# A helical minibinder against a Halomarina HTH domain-containing protein

The target is an HTH domain-containing protein from an unclassified Halomarina, possibly a single domain of it: MTDSAHSETVELYVRSLTASERQVRLDETLDRLARLEAAGELDDVTVHVWGEGVCLSGPAAETPVGRDIRGTVDEFREWAASSDVDLVGFERREARSMLTDECHENLRLPALALAHRTDGDLAFVAPCADGDGCRSVGDHLDSLEGAGEDPEHSSTTAKVSIRAD

The starting design is a minibinder of 88 residues: SISELEKFLEEFHEAVKKKKLSHLEFFKYLNKFIRLVQKYIKDSEKFYLFISEFNFLHNKLFENPSDGDLKKIIKTMKEMLDLVKKYQ

Predicted structure:
């Protein structure tokens, strides 16, 4: 049931369920998202596990999960192109097949990524960068948390929330 | 300790019975479970196979959650606990 024609949702993308040196940052991000969802600032938050990378070519590229990840990354790249920004943390790497012929080209994924959707459309993807600097997942959450305090600065909120313009 | 894992599984079962967990709440439970198990059986082939299965089931639950998928997660958690006990 939708109470309005407007929805704000977030998809958080993480490398793995296993412990890592970035676990504290992940825990903080999850807590911040939980508070935003509980406060009604976000209508839904989902978490997706990507792994460290996805195979772009070679026999290992043909898994359902790999196709889903590549499709999501393609959507992010289309958003970034239309928004005149660069995605950060997505690095193409040639895989030397001397160890295996399973993967010839790999896309390294960021440790943490976030997609913010308004009415189902991508409004923002982090991390990204433009001429003004890099916007991390945390920076985007800062903006969402700050927008609830003072409505007078739509330009600042619009810049962060609508970098996809 | 192993009793910590058993207590966690009871807490997870209780939480699931009380209400439908949000996707965020569910991820936090799975992440915590994996961290607890990793203390006992790290760097084993069976551990990595379970992690792969958890990642798949977790992603599937977000897309189209079902009672059957939740039962699979719980079953996989119990199997992991049994493996931890075996390595005691």

All structures and binding outcomes here are computational predictions, not assay results.

The site comprises a target helix bearing Asp27, Leu30, Asp31, Leu33 and Ala34, a strand that includes Asp44 through Val49, and a loop carrying Ser16, Leu17, Thr18 and Gln23. Binder helix 2 sets Leu24 and Phe27 against the nonpolar surface, while its Lys28 and Arg35 pair with target Asp31 and Asp27. Binder helix 3 hydrogen-bonds to the strand's backbone through His58 and Asn59.

Each variant carries one or more replacements in the binder and is compared with the parent sequence, meaning the best design so far.

## Helix 2 and the target helix

The first variant combines Leu24Trp and Phe27Ile, and predicted binding moves sharply downward. In the parent sequence, Leu24 rests on target Leu30, Leu33 and Ala34, while Phe27 reaches target Val14, Leu17, Leu26, Leu30 and Val47. The variant cannot be placed reliably on the target. Tryptophan may be too bulky, or isoleucine too short, but the two effects cannot be separated.

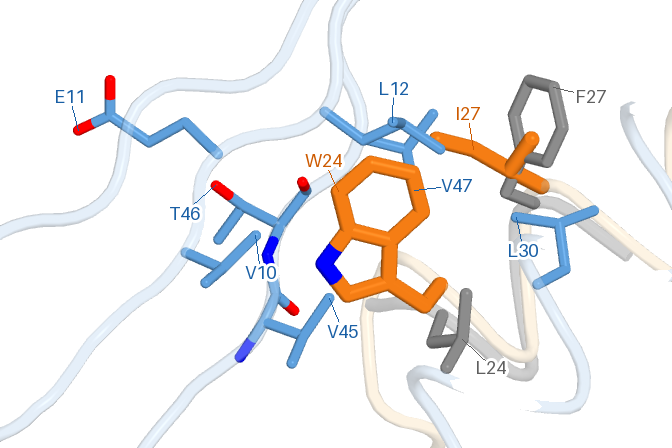
Leu24Trp and Phe27Ile are overlaid on the parent's pose, with old side chains gray, new ones orange, and target residues, including Leu30, Val45 and Val47, blue. Each close-up shows one of several predicted models, with close polar atoms joined by dashes; the text follows the consensus of the predictions, so the two can differ.

With Lys28Met, predicted binding goes up. Lysine touches target Leu30 and forms a salt bridge with Asp31; methionine gives up the bridge and lies against both Leu30 and Ala34. Nearby, binder Asn31 trades a hydrogen bond to the backbone of target Leu17 for one to Asp27, and binder Leu24 and Phe27 lose some packing. A flexible nonpolar chain seems to suit this patch better than a charge pair does. Met28 enters the parent sequence.

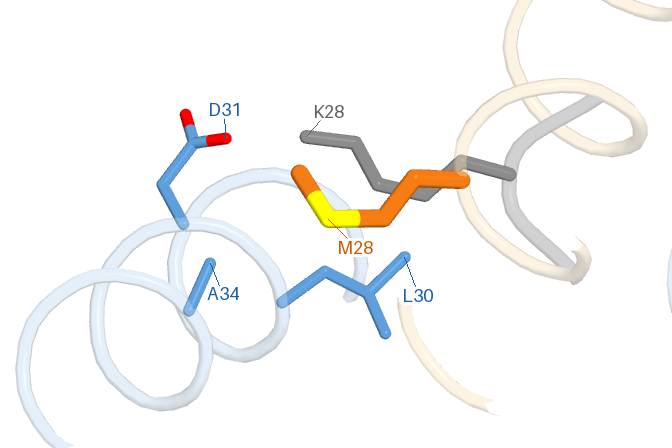
Lys28Met is shown beside target Leu30, Asp31 and Ala34.

Applied to the new parent sequence, Arg35His is roughly neutral for computed binding. Arginine leans on target Gln23 and pairs with Asp27, whereas histidine hydrogen-bonds to both. Binder Asn59 also loses its bond to the backbone of target Val49. One polar arrangement apparently stands in for the other, and Arg35 stays.

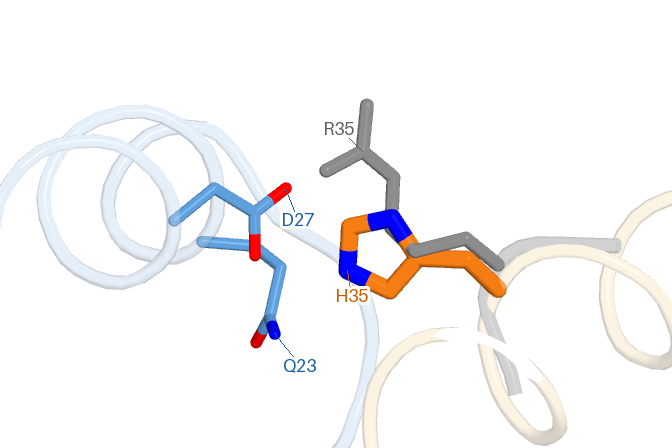
Arg35His is shown with target Gln23 and Asp27.

## The nonpolar patch and the neighboring strand

The variant with Met28Tyr, Leu30Ile and Phe62Tyr is predicted to bind far worse than the parent sequence. Beforehand, binder Met28 covers target Leu30 and Ala34, binder Leu30 grazes target Leu17, and binder Phe62 lies on target His48. Afterward there is no dependable pose to inspect. A rigid ring at 28 or a beta-branched residue within helix 2 could disturb the fit, but no single replacement can be blamed.

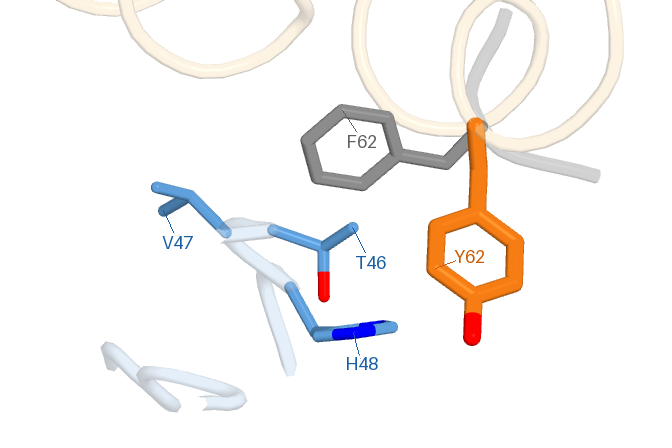
Phe62Tyr is shown near target Thr46, Val47 and His48.

Given Phe27Leu and Asn59Lys, the binder is expected to underperform the parent sequence by a wide margin. Phe27 normally spans target Leu17, Leu30, Val47 and Val49, and Asn59 bonds to the backbone of target Val49. The variant finds no convincing position. Both this variant and the first remove the ring at 27, which suggests that smaller aliphatic chains cannot bridge loop, helix and strand, although each carries another change.

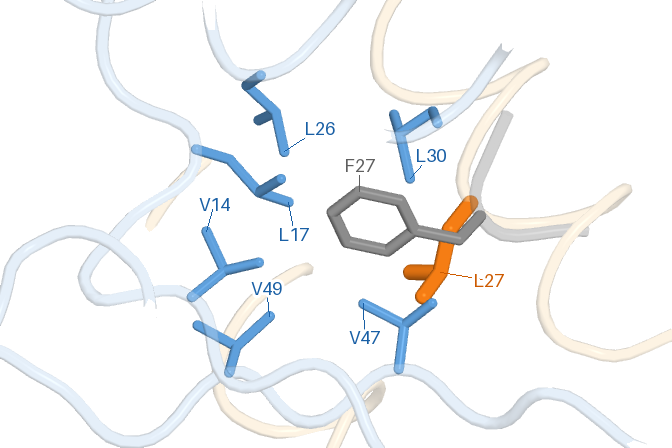
Phe27Leu is overlaid on the parent's pose among target Val14, Leu17, Leu26, Leu30, Val47 and Val49.

With Leu24Gly and Phe62Leu, modelled binding trails far behind that of the parent sequence. Leu24 had fitted against target Leu33, Ala34 and Val45, and Phe62 against target His48; now the binder's placement is uncertain. Glycine removes the side chain and tends to loosen helices, making it a plausible cause, though Leu62 may contribute.

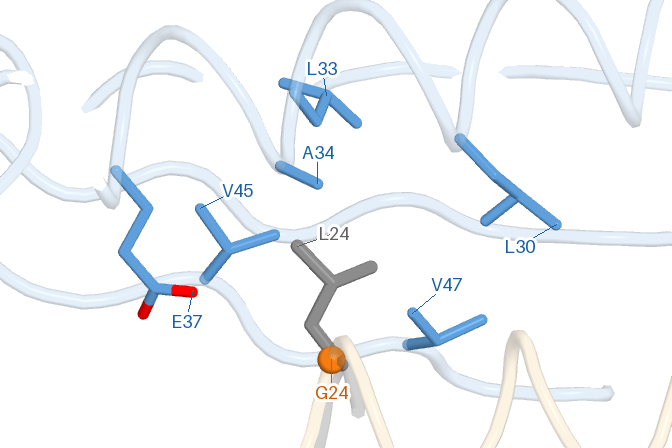
Leu24Gly is overlaid on the parent's pose near target Leu33, Ala34 and Val45.

For Asn55Arg with Asn59His, predicted binding shows no clear shift. Arg55 only brushes target Val49, on which Asn55 had rested, and His59 loses the hydrogen bond to that residue's backbone. Elsewhere, binder Ser22 gains a bond to target Glu37, and Met28 reaches target Asp31. Either these gains compensate or the two asparagines contribute little. The parent sequence is kept.

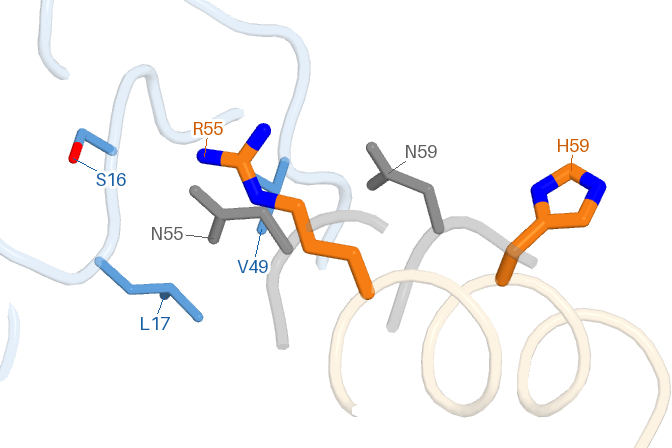
Asn55Arg and Asn59His are shown with target Ser16, Leu17 and Val49.

With Leu24Asp alone, computed binding falls steeply. Leucine's contacts with target Leu33, Ala34 and Val45 give way to a complex with no trustworthy arrangement. Here the responsible replacement is unambiguous. The likely reason is that a carboxylate must shed water to enter this nonpolar patch and receives little in return.

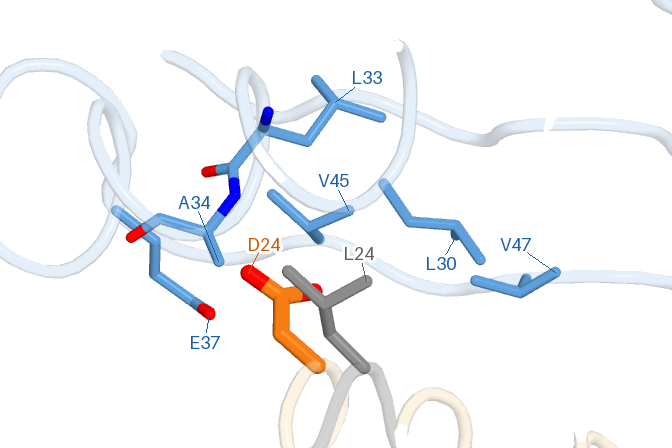
Leu24Asp is overlaid on the parent's pose near target Leu33, Ala34, Glu37 and Val45.

## The Leu17 loop and the edges of the site

Together, Asn31Arg and Phe54Leu strongly favor predicted binding. Asn31 had hydrogen-bonded to target Gln23 and Asp27 and touched Leu30. The longer arginine lies along target Leu17 and Leu26, bonds to the Leu17 backbone and forms a salt bridge with Asp27. Leu54 just reaches target Leu17, whereas Phe54 had no lasting contact. Binder Phe27 also regains target Val14, and Asn55 bonds to target Ser16. Arginine's contacts are the more conspicuous, but that does not establish it as the cause. Both replacements are carried forward.

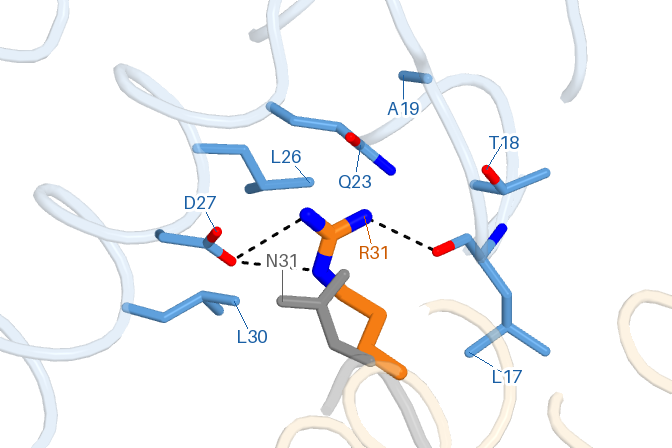
Asn31Arg is shown among target Leu17, Gln23, Leu26 and Asp27.

Compared with this parent sequence, the variant with Gln38Lys, Leu54Phe and Glu63Pro is predicted to bind far worse. Lys38 loses glutamine's hydrogen bond to target Thr18. Phe54 skims target Leu17 much as leucine does, yet binder Arg31 stops packing there and Asn55 lets go of target Ser16. Pro63 removes a negative charge near target Asp68, but proline can distort a helix. That distortion, or the returning ring at 54, could account for the loss.

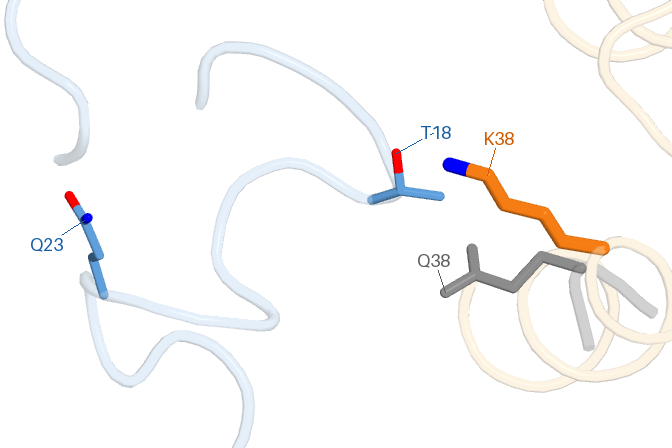
Gln38Lys is shown with target Thr18 and Gln23.

Carrying His23Phe, Arg35Leu and Gln38Glu, the binder underperforms the parent sequence in the prediction. Phe23 still touches target Thr46 but cannot reproduce histidine's hydrogen bond to the Val47 backbone. Leu35 forfeits the salt bridge with target Asp27, and Glu38 loses the bond to target Thr18. Giving up several polar interactions at once probably outweighs the new contact between binder Phe62 and target Thr46.

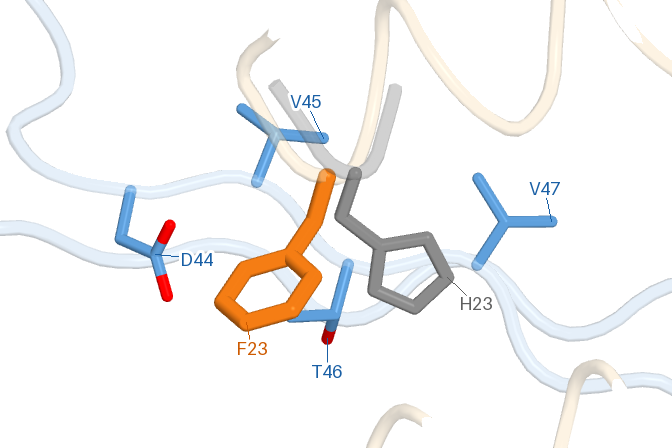
His23Phe is shown beside target Asp44, Val45, Thr46 and Val47.

Modelled binding by the Ser22Thr variant resembles that of the parent sequence. Serine, in a binder loop, scarcely reaches target Glu37, while threonine, with its extra methyl group, settles against it. This peripheral contact appears to add little, and Ser22 stays.

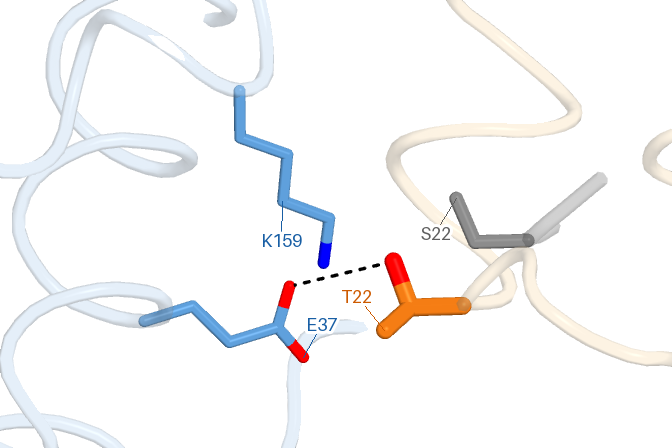
Ser22Thr is shown with target Glu37 and Lys159.

For Met28Lys with Arg31His, the direction of predicted binding is downward. Lysine restores the salt bridge to target Asp31 but leaves Ala34. Histidine hydrogen-bonds to target Asp27 and the Leu17 backbone, without arginine's salt bridge or its packing along Leu17 and Leu26. The result agrees with the earlier preference for methionine at 28, so histidine's share is uncertain.

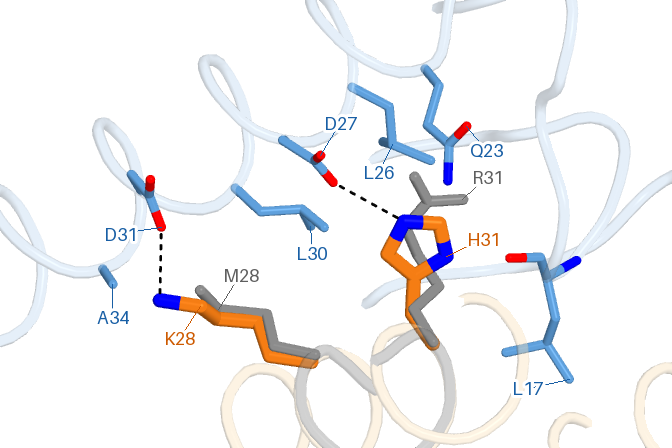
Arg31His and Met28Lys are shown with target Leu17, Leu26, Asp27, Leu30, Asp31 and Ala34.

## Helix 3 and the flanks of helix 2

With Gln38Glu, His58Asn and Phe62Gln, computed binding rises. Glu38 again loses target Thr18, and Asn58 preserves histidine's bond to the backbone of target Val47. Phe62 has no persistent contact in this parent sequence, but Gln62 lies against target Thr46 and Val47 and bonds to the Val47 backbone. Binder His23 switches its hydrogen bond from target Val47 to Asp44, and binder Leu24 gains a backbone-to-backbone bond with target Val45. Amides suit exposed strand backbone, so a better fit along the strand is a reasonable inference. All three replacements join the parent sequence.

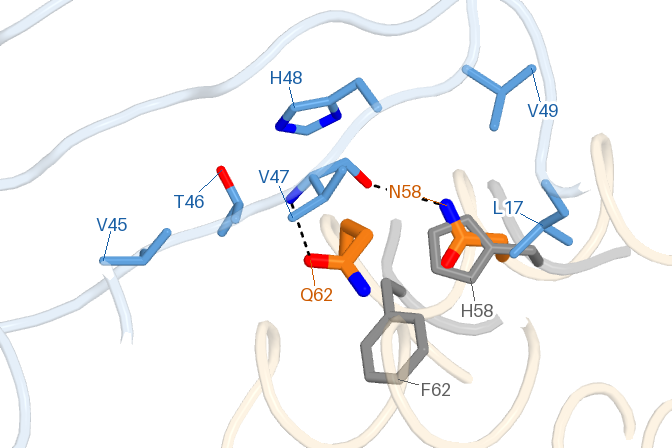
His58Asn and Phe62Gln are shown along target Val45 through Val49.

Applied together, His13Lys, Glu25Gln and Ile34Val are about neutral for predicted binding. Position 13 in helix 1 and position 25 in helix 2 make no sustained target contact before or after. Valine keeps isoleucine's contact with target Leu17. Binder Arg31 loses its packing there while Ser22 gains a bond to target Glu37, apparently with little net effect. None is retained.

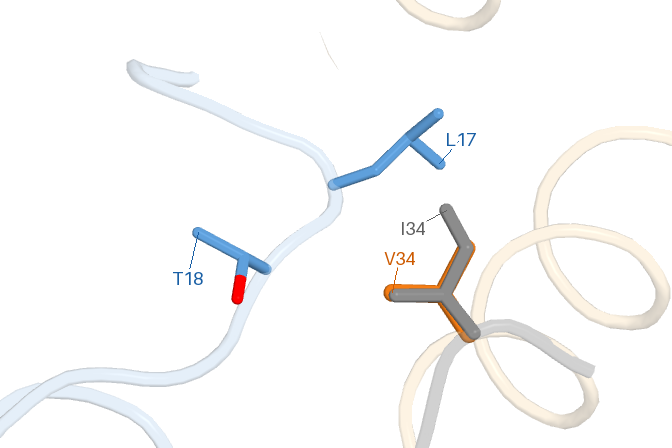
Ile34Val is shown with target Leu17 and Thr18.

The variant with Tyr29Arg, Arg31Leu and Gln62Ile is computed to bind about as well as the parent sequence. Position 29 stays out of contact. Leu31 packs against target Leu17 without arginine's salt bridge or backbone bond, and Ile62 rests on target Thr46 and His48 while binder His23 resumes bonding to the Val47 backbone. The polar contacts of Arg31 and Gln62 thus seem dispensable in this combination, which cautions against crediting them alone for earlier gains. The parent sequence is unchanged.

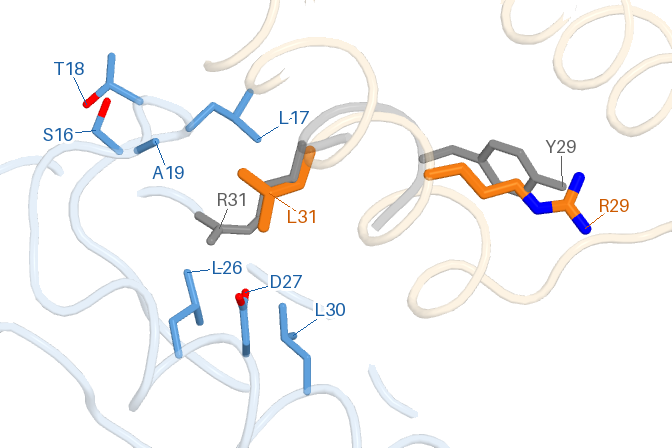
Arg31Leu and Tyr29Arg are shown with target Leu17, Leu26, Asp27 and Leu30.

Given Asn55Glu and Phe56Tyr, the binder is expected to perform like the parent sequence. Glu55 keeps asparagine's hydrogen bonds to target Ser16 and the Leu17 backbone, still touches Val49, and adds packing against Leu17. Neither ring at 56 engages the target steadily. The largely conserved contacts probably explain the tie, and neither replacement is adopted.

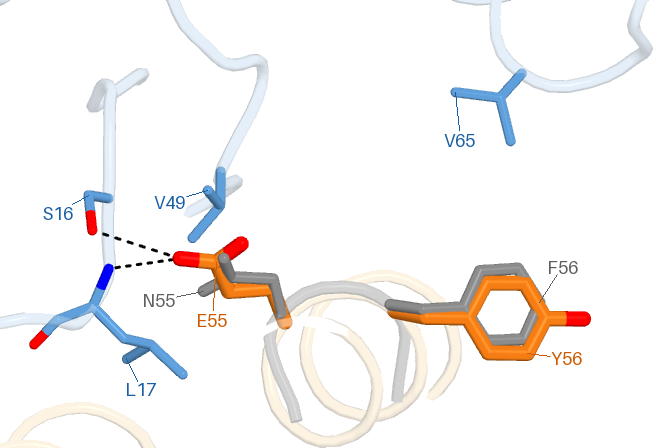
Asn55Glu and Phe56Tyr are shown with target Ser16, Leu17, Val49 and Val65.

With Lys32Phe and Leu54Tyr, predicted binding falls far short of that of the parent sequence. Unlike lysine, Phe32 contacts Ile162 and Arg163 near the end of the target chain. Tyr54 presses on target Leu17, which leucine only grazes, and binder Gln62 gains target His48. However, binder Leu30 and Arg31 lose their packing on target Leu17, and Phe27 loses target Val14. A ring at 54 may displace its neighbors, as the phenylalanine variants also suggest, though Phe32 could share the blame.

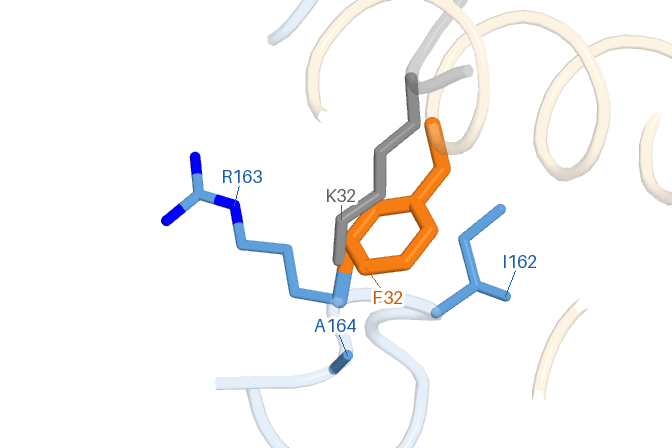
Lys32Phe is shown with target Ile162, Arg163 and Ala164.

## The whole interface

The best design carries Lys28Met, Asn31Arg, Gln38Glu, Phe54Leu, His58Asn and Phe62Gln, and is predicted to bind far better than the starting design, with a confidently modelled interface.

Its sequence is: SISELEKFLEEFHEAVKKKKLSHLEFFMYLRKFIRLVEKYIKDSEKFYLFISELNFLNNKLQENPSDGDLKKIIKTMKEMLDLVKKYQ

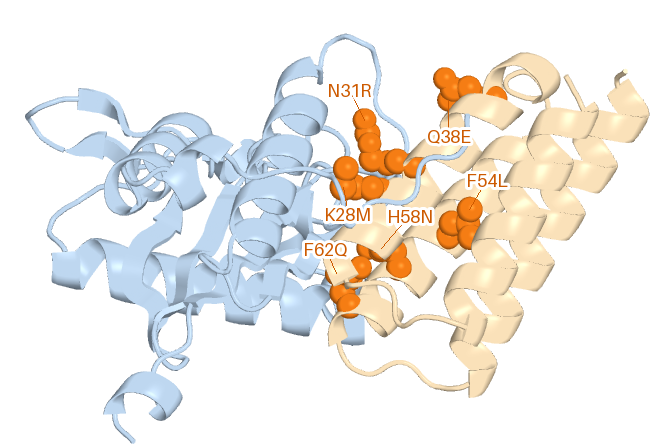
The final complex is shown with the target pale blue, the binder pale orange, and side chains that differ from the start as orange spheres.

The predictions favor a nonpolar center on binder helix 2: leucine at 24 against target Leu33, Ala34 and Val45, phenylalanine at 27 between target Val14, Leu17, Leu30 and Val47, and methionine rather than lysine at 28 over target Leu30. Single replacements support the choices at 24 and 28, while the case for 27 rests on paired changes.

Around target Leu17, they favor arginine at binder position 31 together with leucine at 54, although leucine at 31 also serves in one combination. Binder position 35 accepts arginine or histidine as a polar partner for target Asp27. Along the target strand, the favored set is binder His23, Asn58 and Gln62, all able to hydrogen-bond, with some latitude at 62 and at nearby 55 and 59.

The predictions argue most directly against aspartate at binder position 24. From combined replacements, they also discourage glycine or tryptophan at 24, smaller aliphatic chains at 27, aromatic rings at 54, proline at 63, and making both 23 and 35 nonpolar.